Side-chain replacements in a minibinder against a blue-light sensor

The binder covers a surface of helices, strands and loops on a Hyphomicrobiales protein of the "sensors of blue-light using FAD" family. Arginines border a hydrophobic patch there, which the 81-residue minibinder meets with its first and third helices. All structures and binding outcomes below are predicted rather than measured.

Target sequence: MIKQTCYVSLCQAGADGRVLSMFRDILTVSQRNNRANGLSGYLLFDRHYFAQVLEGDPRVVDATIARIKDDPRHRDIVLLGYRERRVRQFEGWAMGGAMIEAIHDREILLRRGLDSKGWQRKLDGEGLINLALDFAASRSTDI

Starting binder: DEEEEEIKEFKEFFKEFKEDLDEEIDEAEKRGGKRGEEEEEFLKNYKKDLQDKEKRANISGDYISVFDYILQFFFYLQFIQ

Backbone model:
């Protein structure tokens, strides 16, 4: 059995305001840690809010969420819930991710009843998982 | 003003990434052999595509598509590791 845990949080950029480098660094560190701990997941970011799905062994997922709560780059973490499954949905991704761009991604958001300004407030756990899968599919063919 | 700052942020990020990419190309050259040559060719082709996308972004203003292309590079490396 694996656990999928979903959360949203406010991005707390450093004093220099280098949001792109911060996002890259979060992905890189998460990929390394997740690979080491047998986790997979997907991270969405719109310059202001993060939304993340993390999946793997329940105890490892819970420990990882606890560590993320201590990370100064994440503020106001709101858990959207969890579910248990037999199979992973993000197995190819130690940590995948996409930056949500209002114009380019408008249709993806609208199909889920969302828009670029309030998407993080309208998500539940299932909604976040489905949105992340939609983004993963939209980005998987560019290389 | 905010839009101008975002453009500067993208350009600085692209410059830093290209420097990292050049280092990877140099390392592939030093390794040599069939694998080194294949890595070098892949990286040089990716860099050329990236530079073409940057040129179009400088005209269109669409720097986010270039950033997304860079993110796909990191996801690709994770997959083929």
């Amino acid at each position: 059995m694996i656990k999928q845990t979903c959360y949203v949080s406010l991005c707390q950029a450093g004093a220099d305001g280098r949001v792109l480098s911060m996002f890259r660094d979060i992905l890189t560190v998460s990929q390394r840690n997740n690979r080491a701990n047998g986790l997979s997941g997907y991270l969405l970011f719109d310059r202001h809010y993060f939304a993340q799905v993390l999946e793997g062994d329940p105890r490892v997922v819970d420990a990882t969420i606890a560590r993320i709560k201590d990370d100064p780059r994440h503020r106001d973490i709101v858990l959207l819930g969890y579910r248990e499954r037999r199979v992973r949905q993000f197995e190819g991704w130690a940590m995948g991710g996409a930056m949500i761009e209002a114009i380019h991604d408008r249709e993806i958001l609208l199909r889920r009843g969302l828009d670029s300004k309030g998407w993080q407030r309208k998500l539940d756990g299932e909604g976040l998982i489905n949105l992340a899968l939609d983004f993963a599919a939209s980005r998987s063919t560019d290389i | 003003d905010e839009e101008e700052e975002e453009i500067k942020e993208f350009k600085e990020f692209f410059k830093e990434f290209k420097e990292d990419l050049d280092e990877e190309i140099d390392e592939a050259e030093k390794r040599g052999g069939k694998r080194g040559e294949e890595e070098e060719e892949f990286l040089k082709n990716y860099k050329k595509d990236l530079q073409d996308k940057e040129k179009r972004a400088n005209i269109s203003g669409d720097y986010i598509s270039v950033f997304d292309y860079i993110l796909q590079f990191f996801f690709y490396l994770q997959f083929i590791q």

Each variant is made from, and compared with, the best design so far, called the parent sequence. Replacements are always in the binder.

1. F67→V + Q78→Y. F67 lies against target L20, F23 and M99, and Q78 hydrogen-bonds to target Q31. The variant behaves in prediction as a severely compromised binder. No reliable pose emerges; valine may underfill the hydrophobic patch, but tyrosine could also be responsible.

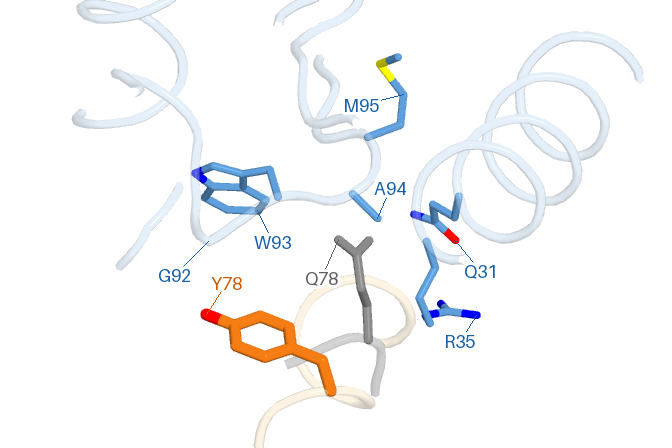
Q78→Y overlaid on the parent pose near target Q31 and R35, with the old side chain gray, the new orange and target residues blue. These views use one predicted model apiece and draw its polar contacts as dashes; the text follows the consensus of the predictions, so the two can differ.

2. F10→Y + Y69→N. F10 touches target L20, while Y69 has no consistent partner. We expect stronger binding than the parent's, and both replacements are kept. Y10 retains its contact and hydrogen-bonds to target E101, and N69 bonds to the backbone of target D142. Either bond could explain the gain, which comes although binder Q78 releases target Q31.

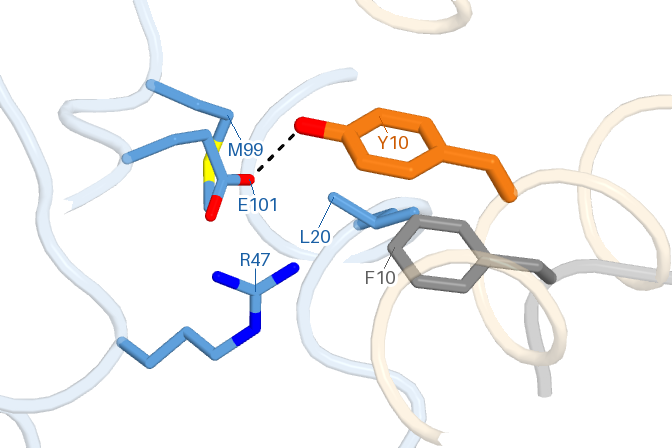
F10→Y beside target L20, M99 and E101.

3. F13→S + Q72→L. F13 covers target L20, S21 and R24, and Q72 meets target I143. The variant is expected to fall far short of the parent sequence. It cannot be placed reliably, perhaps because serine removes a broad aromatic contact, though leucine's effect is not separated.

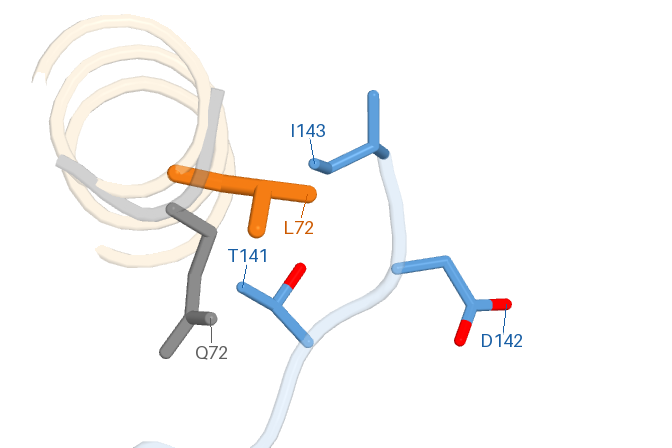
Q72→L overlaid on the parent pose near target T141, D142 and I143.

4. E6→Y + N69→K. E6 forms a salt bridge with target R47 but lies near the like-charged target E101; N69 bonds to the target D142 backbone. The prediction is an improvement, and both replacements carry forward. Y6 rests on target E101 and I103, binder D62 gains a hydrogen bond to target H104, and K69 finds no lasting partner. Added packing and relief of repulsion probably outweigh the lost bonds.

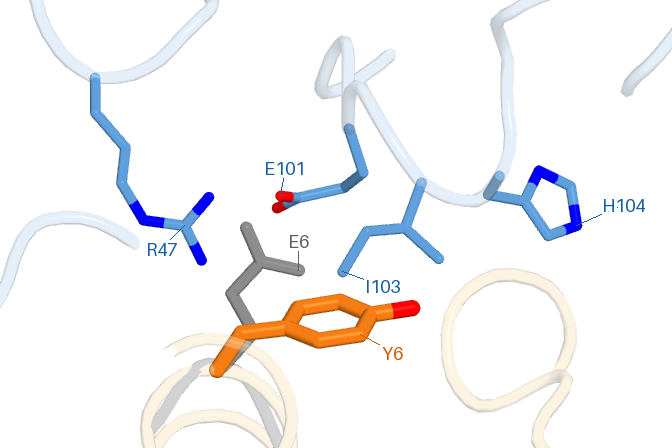
E6→Y among target R47, E101, I103 and H104.

5. Y10→F + F74→Q. Y10 touches target L20 and bonds to target E101, while F74 leans on target R24. The variant is modelled as a compromised binder and is dropped. Q74 hydrogen-bonds to target T28 and the R24 backbone, but F10 keeps only the L20 contact. Losing the tyrosine hydroxyl may cost more than glutamine supplies.

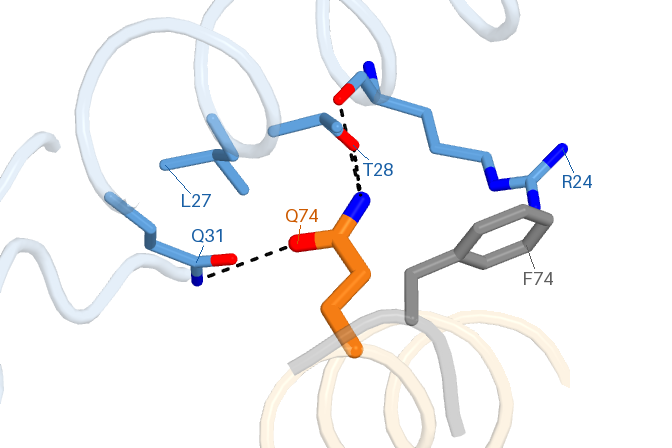
F74→Q beside target R24 and T28.

6. F13→H + L71→I. F13 spans target L20, S21 and R24, and L71 contacts target R24 and L27. We expect much weaker binding than the parent's. H13 keeps the same neighbors, now hydrogen-bonding to S21, whereas I71 reaches only L27. A more polar ring and a β-branched side chain plausibly fit the hydrophobic center less well.

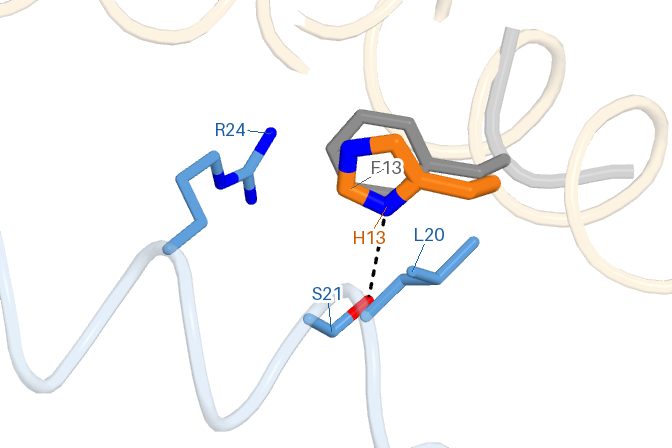
F13→H against target L20, S21 and R24.

7. Y10→H + K53→M. Y10 engages target L20 and E101; K53, on the second helix, makes no persistent target contact. The variant is expected to fall well below the parent sequence, and no dependable pose is found. Histidine is the likelier cause, since only position 10 lies at the interface.

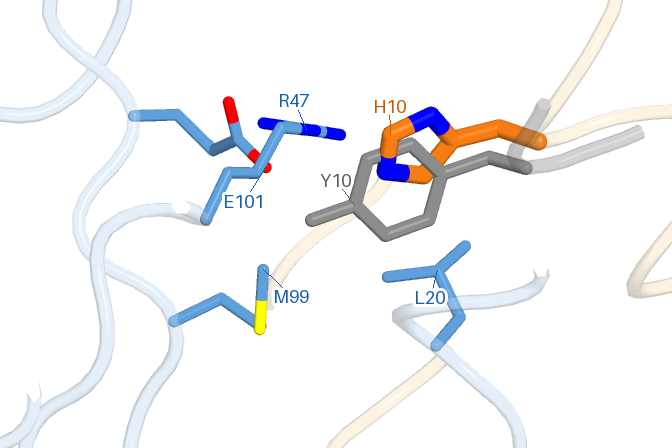
Y10→H overlaid on the parent pose near target L20 and E101.

8. Y6→F + F67→M. Y6 contacts target E101 and I103, and F67 contacts target L20, F23 and M99. The computed result is a regression. The binder settles differently, with F6 against target L20, R47 and M99, and M67 touching only L20. Methionine may anchor the patch less firmly than a ring, although the missing hydroxyl could also matter.

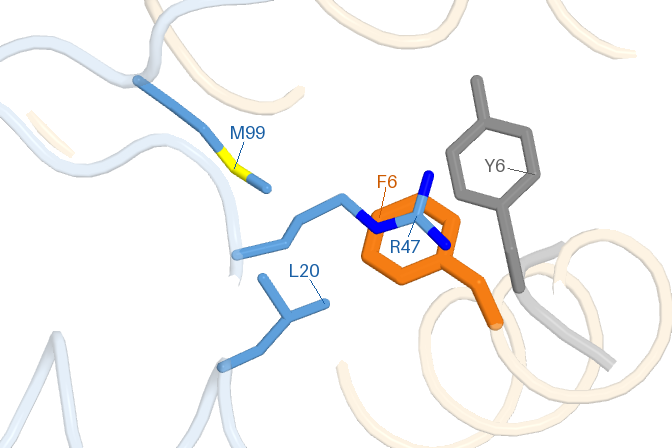
Y6→F near target L20, R47 and M99, with the parent binder overlaid on the new pose.

9. I64→D + F74→Q. I64 sits against target E101, H104 and R139, and F74 against target R24. The variant behaves in prediction as a poorer binder. Q74 bonds to target R24 and T28, but D64 brings a negative charge beside target E101, which loses its packing with binder Y6 and its bond to binder Y10. Repulsion is a likely contributor.

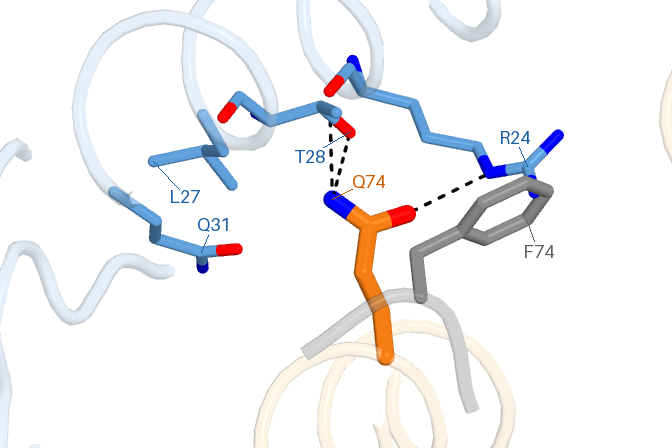
F74→Q near target R24, L27 and T28.

10. F75→L. F75 touches target Q31. We expect binding on par with that of the parent sequence, which is retained. Leucine makes the same contact, suggesting that the aromatic ring adds little here.

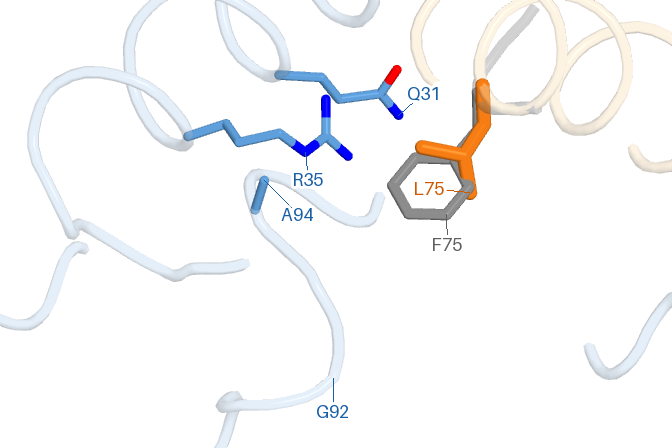
F75→L near target Q31, G92 and A94.

11. E9→W + E16→K. These glutamates form salt bridges with target R47 and R18, respectively. The variant is expected to trail the parent sequence by a wide margin. No trustworthy pose results; exchanging two acids for a bulky ring and a positive charge probably suits this arginine-bearing edge poorly.

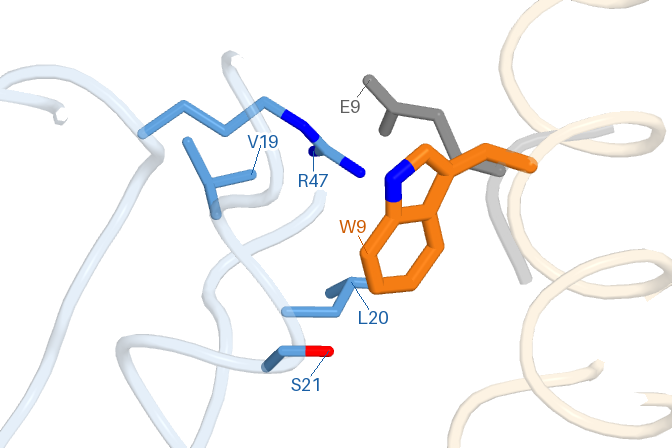
E9→W overlaid on the parent pose near target L20 and R47.

12. F74→E + Q78→T. F74 contacts target R24, and Q78 lies along target T28 and R32, bonding to their backbone. The prediction is essentially no change, so the parent sequence stands. E74 hydrogen-bonds to target T28, T78 grazes target R35, and binder F17 now meets target R24. Gains and losses may cancel.

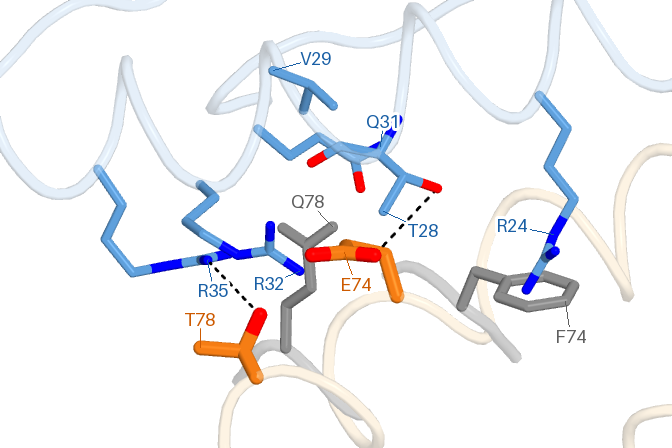
F74→E + Q78→T along target R24, T28, R32 and R35.

13. F74→L + F75→N. The two rings touch target R24 and Q31, respectively. The variant is modelled as an improved binder and becomes the parent sequence. L74 preserves the R24 contact, while N75 rests against target W93 and hydrogen-bonds to the backbone of target G92, A94 and M95. An amide, able to donate and accept hydrogen bonds, seems well matched to this loop, though its contribution is not isolated.

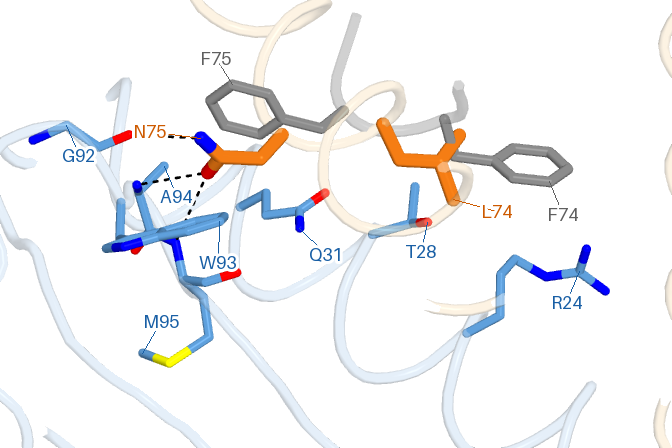
F74→L + F75→N beside target R24, G92, W93, A94 and M95.

14. E9→M + L71→F. E9 pairs with target R47, and L71 contacts target L27. We expect far weaker binding than the parent's. With no credible pose, the cause is uncertain: methionine cannot form the salt bridge, and phenylalanine may crowd the interface.

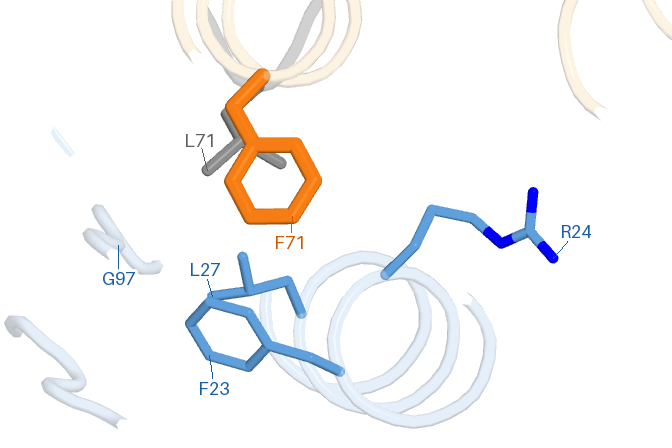
L71→F near target F23, R24 and L27.

15. K69→G + N75→K. K69 only brushes target I143, while N75 bonds to the target backbone around W93. The variant is expected to fall far short of the parent sequence. The binder moves, G69 has no stable partner, and K75 merely skims target Q31, G92 and W93. Lysine probably cannot reproduce the amide's bonds, and glycine may loosen the helix.

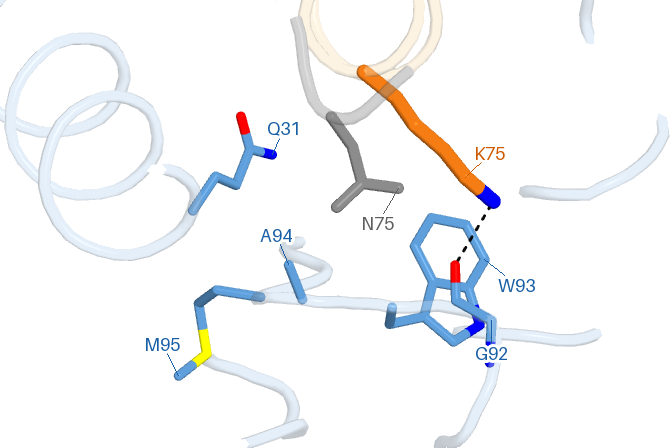
N75→K near target Q31, G92 and W93.

16. E9→Y + F79→I. E9 pairs with target R47, and F79 covers target G92 and A94. The computed result is a large regression. Y9 makes only glancing contact with target L20 and R47, and I79 leaves the loop, bonding through its own backbone to target R35. The lost salt bridge and lost packing may both count.

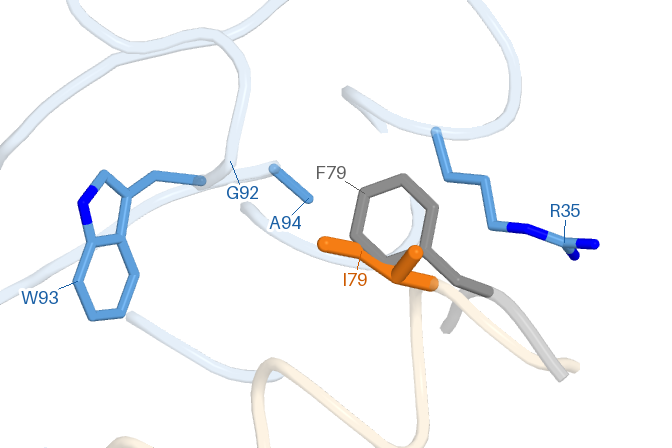
F79→I near target R35, G92 and A94.

17. K69→N. K69 has only marginal contact with target I143. The variant behaves in prediction as an improved binder and is kept. N69 hydrogen-bonds to target T141 and the D142 backbone; binder Q72 also bonds to T141, and binder D20 pairs with target R24. The short amide appears to suit the target's C-terminal tail, suggesting that variant 4 improves despite its lysine.

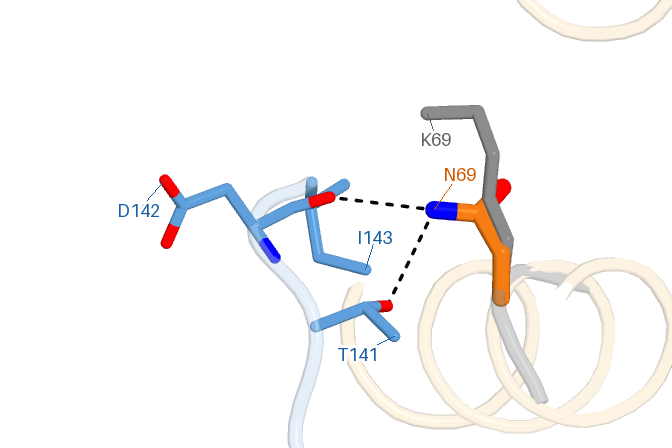
K69→N beside target T141, D142 and I143.

18. F79→S. F79 lies against target R35, G92 and A94. We expect weaker binding than the parent's. S79 scarcely reaches R35, and binder N75 loses its bond to the target M95 backbone. The large ring probably helps seat this end of the helix against the loop.

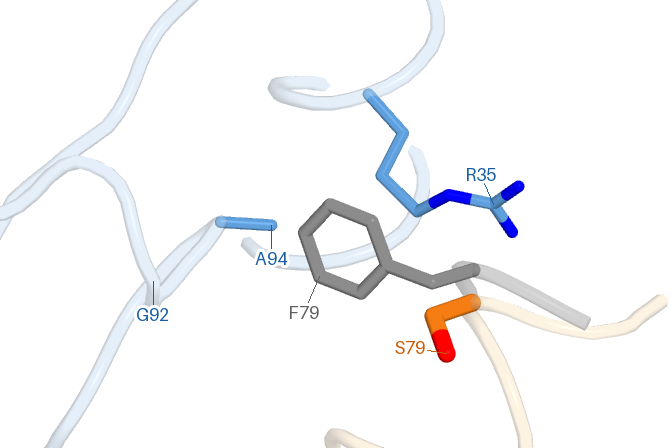
F79→S near target R35, G92 and A94.

The best design is variant 17, which differs from the start by E6→Y + F10→Y + Y69→N + F74→L + F75→N. It is predicted to bind far better than the starting binder, with a confidently modelled interface.

Final binder: DEEEEYIKEYKEFFKEFKEDLDEEIDEAEKRGGKRGEEEEEFLKNYKKDLQDKEKRANISGDYISVFDNILQFLNYLQFIQ

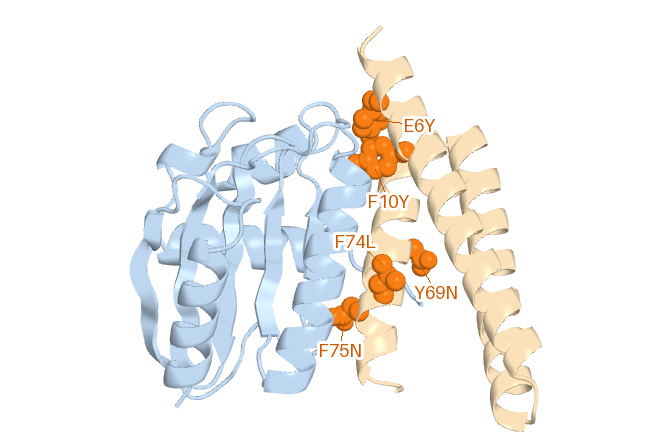
The final complex, with the target pale blue, the binder pale orange and side chains that differ from the start as orange spheres.

The predictions favor a hydrophobic center of binder F13, F67 and L71 over target L20, F23, R24, L27 and M99. Beside it, they favor tyrosines at binder positions 6 and 10 and isoleucine at 64 around target E101, with binder acids E9, D20 and D68 facing target R47, R24 and R139. Target loop backbone is best met by asparagines at binder positions 69 and 75, supported by a large ring at 79. Binder positions 74 and 78 appear more tolerant, although glutamine at 74 and tyrosine at 78 occur only in poorer variants.

The predictions disfavor shrinking or reshaping the central hydrophobic residues, replacing binder E9, Y10 or F79, placing an acid near target E101, and putting lysine where the asparagines sit. The preferences at positions 69 and 79 rest on single replacements; the others are inferred from paired replacements or modelled contacts and are less certain.